The target is the Thoeris protein ThsB TIR-like domain-containing protein, from Pseudomonadota.

Target sequence: MSLHQVHVFISHSWTYSGHYKTISSWIFDNNWRFGQAVVDFRNYSVPETNPILDAPNDKMLKEAIHRQIARSHVIVIPTGMYTHYSKWIGKEIDGSVQFGKPILAVNLRGAQRTASVVGRAASDFVAWNSSSVVTGIWNLYNQ

Starting minibinder: DAEEVFRSLRREFPNDPLFAAAIWSLYLILGDRILRDIIEGVVESPDDSPEAREMRRKARKVRRILERLRAQ

Predicted complex (target, then binder):
């Protein structure tokens, strides 16, 4: 038996009410085990209730958000509501400000699996359900 | 420059720190180019719901911020 603490940052869904709450409950309100690994997922996101949103000035707020992402092991991005599918022909995506963290893109409930703009940066895509999301996080953590 | 992005978001959305944090997080994670493409997708969305229209208004403001800062 091994014990793991995995820091997860869920990008807040400004375009869909409830995405964050659903994904957060799947990951953080359950006990997860993968073979002999017991996994303690820790929430490093910045939801509406996170006290860092009450930071006394904008510089402190900006830095607090940066620290949350920097301290995370896996980034989760819900996708779908504004997806604009396009095919890329052999081009590398050049990000100027990136942490190099693995990114799990989560498809919207019932959405057909489709490449999105987020998909150009995503490390993996998973369907909208608890086991797929949590297993996806665990798989990306162990890369 | 990344600091000016966040300052501009906070200036444009002074009463919505959650939205500013969300956009800032995407900028840090995905970079400027991918964020601009996401924003364009929201602006061009055919969704006609009140929520989608409000989101397009916000996205257009973010687009102007990103375009202005690139021109500097």

Every structure and every change in binding described here comes from prediction, not measurement.

## Trial 1

The binder's I23 and L26 rest on target W14, L30 on target I77, and I34 on target I93, V117 and A121. What happens with I23M + L26I + L30N + I34A?

The variant greatly underperforms the starting baseline in silico and cannot be placed reliably on the target. Putting a polar asparagine and a small alanine against hydrophobic residues may be costly, though no mutation is tested separately.

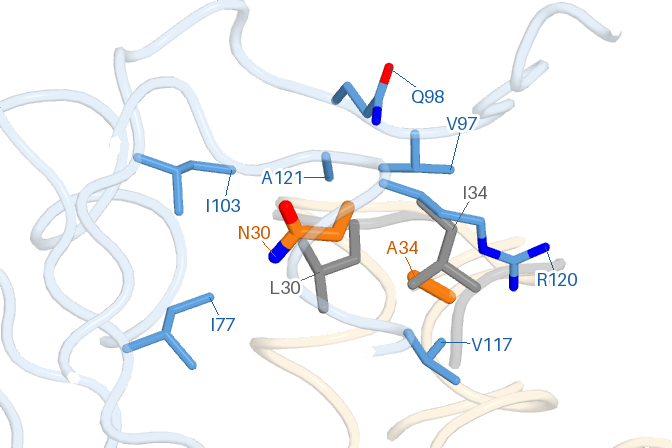
L30N + I34A, overlaid on the starting pose near target I77, V117 and A121, with old side chains gray, new ones orange and target residues blue. These views use one predicted model apiece and draw its polar contacts as dashes; the discussion ignores those that don't recur across predictions.

## Trial 2

Binder W24, in helix 2, lies against target K62 and I65 and hydrogen-bonds to the K62 backbone. How does W24Y compare?

It outperforms the baseline in silico and is carried forward. Tyrosine keeps both packing partners and adds target H66, with which it also forms a hydrogen bond. A smaller ring with a hydroxyl tip apparently suits this partly polar patch.

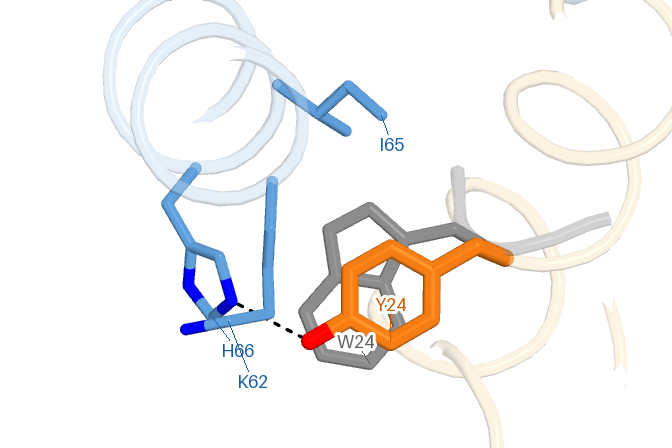
W24Y beside target K62, I65 and H66.

## Trial 3

The binder's D1 has no lasting contact, while D37, in helix 3, grazes target W88. What does D1S + D37E do?

It performs about the same in silico, so the baseline stays. S1 remains free, and the longer E37 reaches target V117 and forms a salt bridge with R120. An added salt bridge need not improve predicted binding.

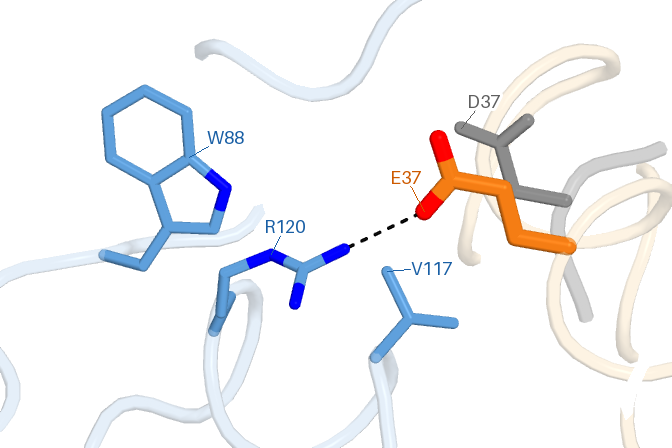
D37E with target W88, V117 and R120.

## Trial 4

Binder R10, in helix 1, makes a salt bridge with target D58, and binder P17 brushes target L61. Where does R10K + P17M lead?

The pair underperforms in silico and is dropped. Lysine preserves the salt bridge, and methionine only skims target L53 and L61, but binder A21 loses target I65 and binder Y24 loses target H66. Replacing proline may alter how helix 2 sits, although the lysine could also contribute.

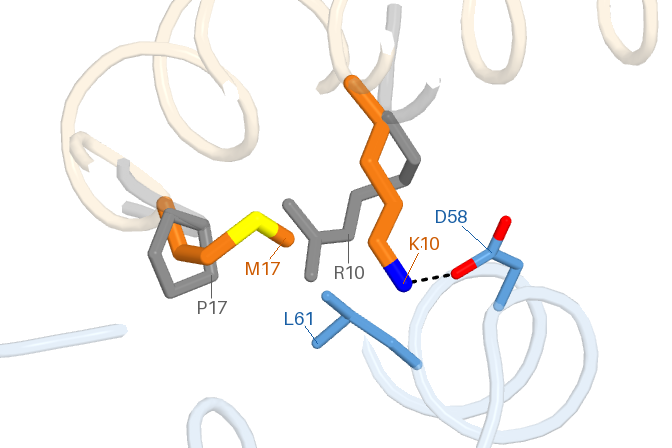
R10K + P17M with target D58 and L61.

## Trial 5

Binder A22 touches target H12, while binder I34 has no consistent partner in this baseline. What should we expect from A22E + I34G?

This variant outperforms in silico and becomes the baseline. The pose shifts, and E22 fits against target S11, H12, S13 and V46, hydrogen-bonding to the H12 and S13 backbone and the S13 side chain. G34 only grazes target V117 and V118. Binder F19, A21 and D37 also gain contacts. A carboxylate is well suited to a loop's hydrogen-bond donors, but removing bulk at position 34 may help too.

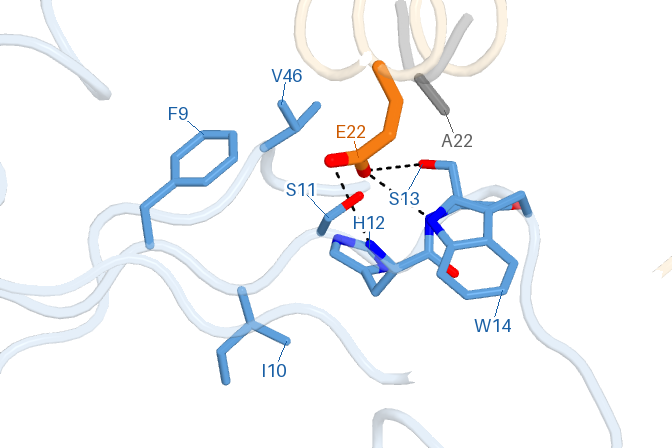
A22E with target residues F9 through W14 and V46.

## Trial 6

The binder's R10 and E40 form salt bridges with target D58 and K87, respectively. Its L18 meets target V46 and L53, and its L26 meets target W14. How does R10Y + L18T + L26F + E40N fare?

It underperforms by a wide margin in silico, yields no dependable pose and is discarded. Removing the paired charges, shrinking one leucine and enlarging another could each be responsible.

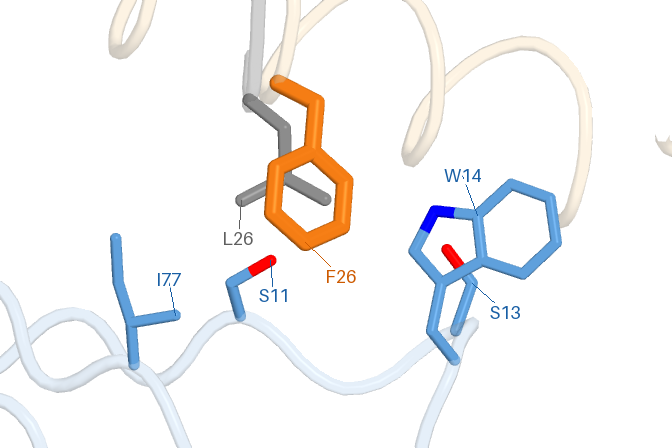
L26F with target S11, S13, W14 and I77.

## Trial 7

Binder E22 bonds to target H12 and S13, and binder D37 to the target's V117 backbone. The binder's D47 touches target Y16, while its K61 is free. What comes of E22G + D37S + D47G + K61R?

The baseline holds, as the variant underperforms in silico. G22 manages only a backbone hydrogen bond to target S13, and S37 touches target W88 and V117 without bonding. G47 and R61 have no stable partners. The loss of glutamate's network is a plausible cause, though it is not isolated.

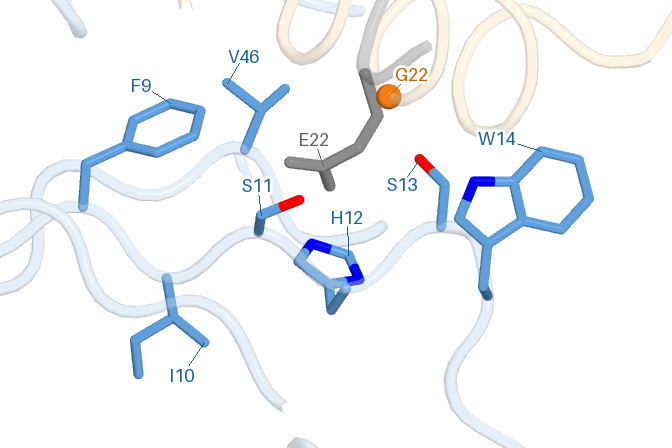
E22G with target residues F9 through W14 and V46.

## Trial 8

Binder E44, at the end of helix 3, hydrogen-bonds to target T83. Does E44S make a difference?

The variant is level with the baseline in silico and is not kept. Serine makes no lasting contact, suggesting that the bond contributes little, perhaps because water can replace it.

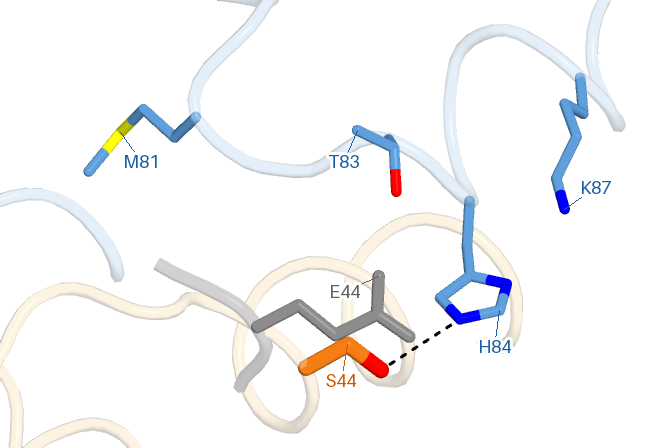
E44S near target M81, T83, H84 and K87.

## Trial 9

Binder L18 sits against target V46 and L53, while the binder loop of S45, P46 and D47 engages target Y16 and Y82. What about L18H + S45L + P46F + D47L?

In silico it underperforms, and it is set aside. H18 hydrogen-bonds to target H12 and the backbone of V46 and E48, but the now hydrophobic loop gives up both tyrosines. Those losses may outweigh anything histidine adds.

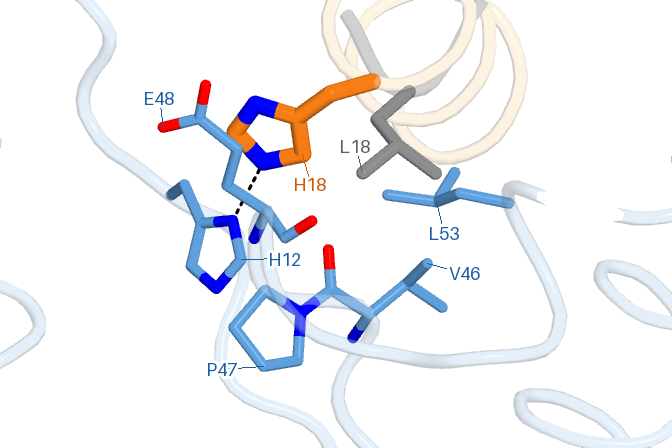
L18H among target H12, V46, P47, E48 and L53.

## Trial 10

Binder R36 leans on target W88, and binder D37 bonds to the target's V117 backbone. The binder's D1 and R70 lack regular partners. What is the effect of D1S + R36A + D37E + R70W?

Together they outperform the baseline in silico, and all are carried forward. E37 settles against target S86, S116, V117 and V118, hydrogen-bonding to S116 and the backbone of both valines. A36 and W70 touch target W88, while S1 stays free. Since D1S + D37E was neutral in trial 3, context seems to matter: the smaller residues at 34 and 36 may let glutamate sit differently.

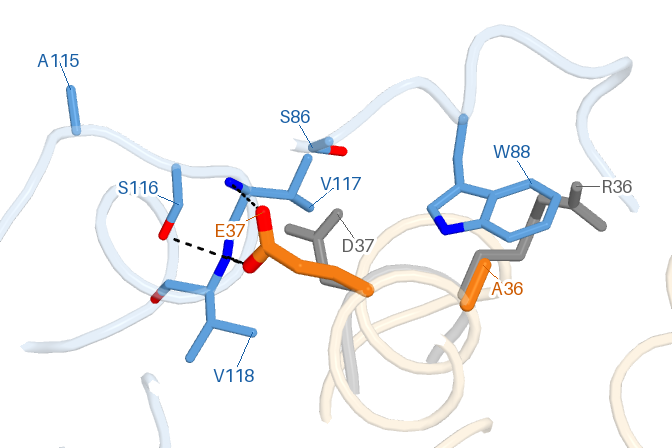
D37E + R36A with target S86, W88 and A115 through V118.

## Trial 11

Binder F6 covers target D58, L61 and K62, and binder A21 meets target L61 and I65. The binder's V5 is free, and its E40 now only brushes target K87 and W88. How does V5T + F6L + A21S + E40D turn out?

Although the substitutions look mild, the variant underperforms heavily in silico and is rejected. L6 keeps the same partners, T5 stays free and D40 remains marginal, but S21 makes only glancing contacts. A hydroxyl may fit poorly against target L61 and I65, though the other mutations could share the blame.

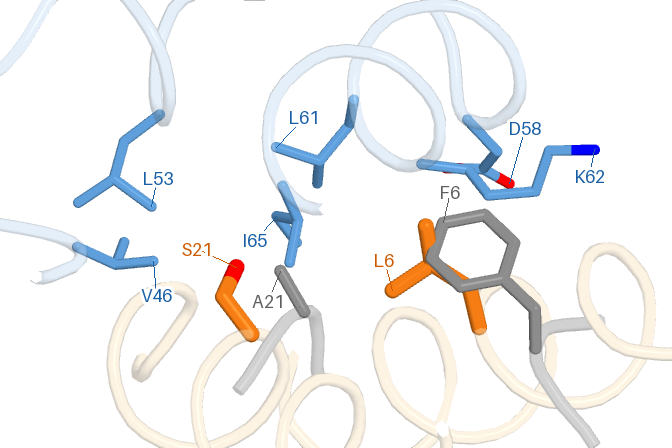
F6L + A21S with target D58, L61, K62 and I65.

## Trial 12

Binder Y27, in helix 2, has no persistent contact with the target. What follows from Y27H?

It underperforms sharply in silico, leaving the baseline in place. Histidine has no partner either, so direct contacts do not explain the result. Elsewhere, binder E22 and Y24 lose hydrogen bonds to the side chains of target S13 and H66, hinting that Y27 helps position the helix.

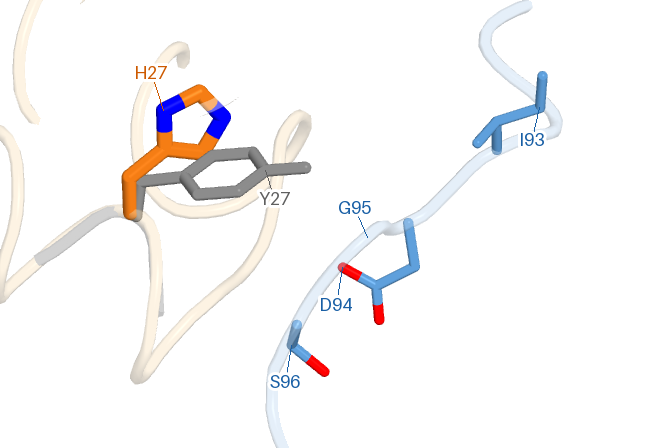
Y27H with target I93, D94, G95 and S96.

## Trial 13

Binder W70, in helix 4, rests on target W88. What happens when W70R restores the original residue?

The result is about even in silico, and the baseline retains W70. Arginine also lies against W88 and hydrogen-bonds to its backbone. Either side chain seems to serve, so R70W is unlikely to explain the gain in trial 10.

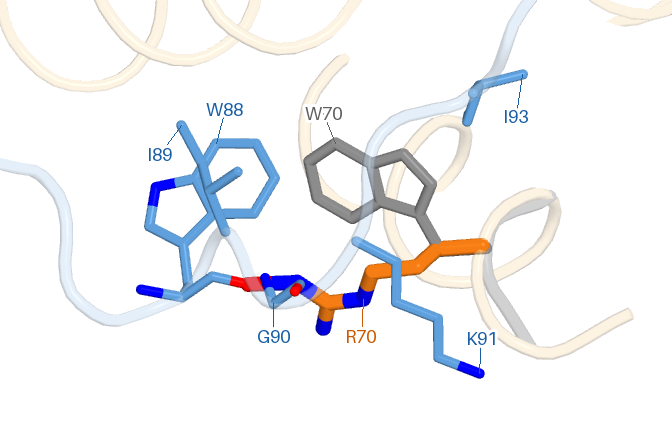
W70R near target W88, I89, G90, K91 and I93.

## Trial 14

Binder E40 only skims target K87 and W88. What does reversing its charge with E40K do?

The variant underperforms severely in silico and is dropped. K40 finds no stable partner, the pose moves, and binder A36 leaves target W88. Repulsion from target K87 is a reasonable inference, since charges interact without close packing.

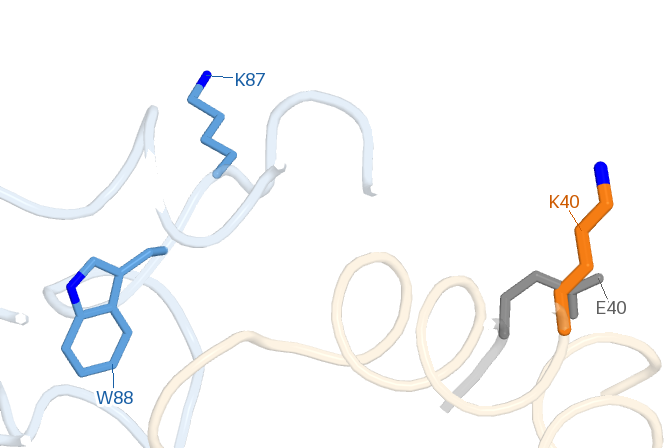
E40K with target K87 and W88.

## Trial 15

Binder Y24 contacts target K62 and hydrogen-bonds to H66, while binder S25 lies on target F9. How does Y24F + S25D perform?

It greatly underperforms in silico, so neither mutation is kept. F24 touches target K62 and I65 but lacks the hydroxyl for H66, and D25 sets a charge against F9. The missing bond, the cost of stripping water from aspartate, or both may account for this.

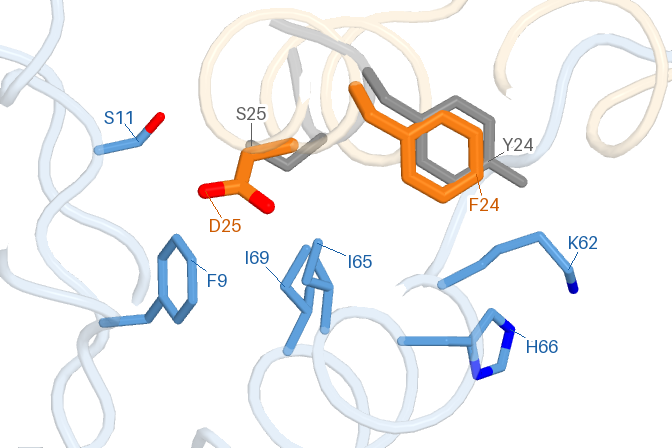
Y24F + S25D with target F9, K62, I65 and H66.

## Trial 16

Binder L26 presses against target W14. What does L26Y bring?

By a large margin, it underperforms the baseline in silico. Tyrosine retains W14, reaches target S11 and bonds to the H12 backbone, yet binder F19, A21 and E22 each lose a contact. The larger ring probably crowds the loop that E22 holds.

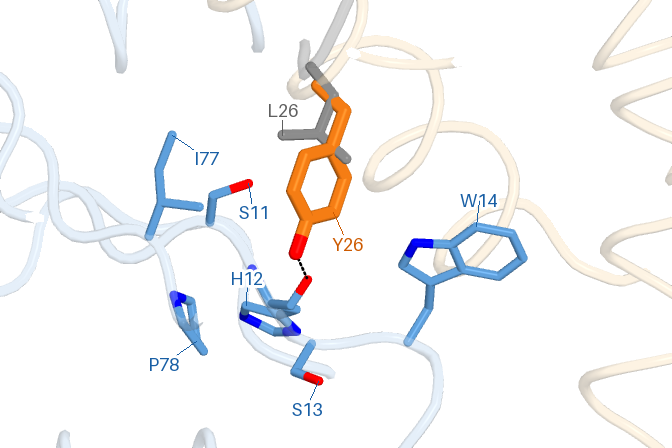
L26Y with target S11 through W14, I77 and P78.

## The final design

The best design comes from trial 10 and carries D1S + A22E + W24Y + I34G + R36A + D37E + R70W. It far outperforms the start in silico, with a confidently predicted interface.

Final sequence: SAEEVFRSLRREFPNDPLFAAEIYSLYLILGDRGLAEIIEGVVESPDDSPEAREMRRKARKVRRILERLWAQ

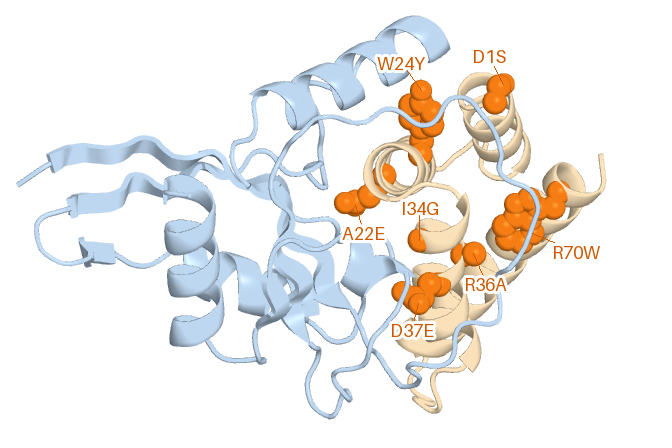
The final complex, with the target pale blue, the binder pale orange and side chains that differ from the start as orange spheres.

What, then, does this target want? The predictions favor a hydrophobic face on binder helix 2: F19 and L26 against target W14, a small A21 against target L61 and I65, and I29 and L30 over the target's strands. From helix 1, an aromatic F6 and a positive R10 meet the region around target D58.

They also favor well-placed polar groups: tyrosine at 24 for target H66, and glutamates at 22 and 37 for the target loops around S13 and V117, although each glutamate arrived alongside other mutations. Small residues at 34 and 36 fit this arrangement, while positions 1, 44 and 70 tolerate the changes tried.

The clearest predicted costs are tyrosine at 26, histidine at 27 and lysine at 40. Combined mutations also caution against polar residues at 21 and 30, a charge at 25, and a hydrophobic loop at 45 to 47.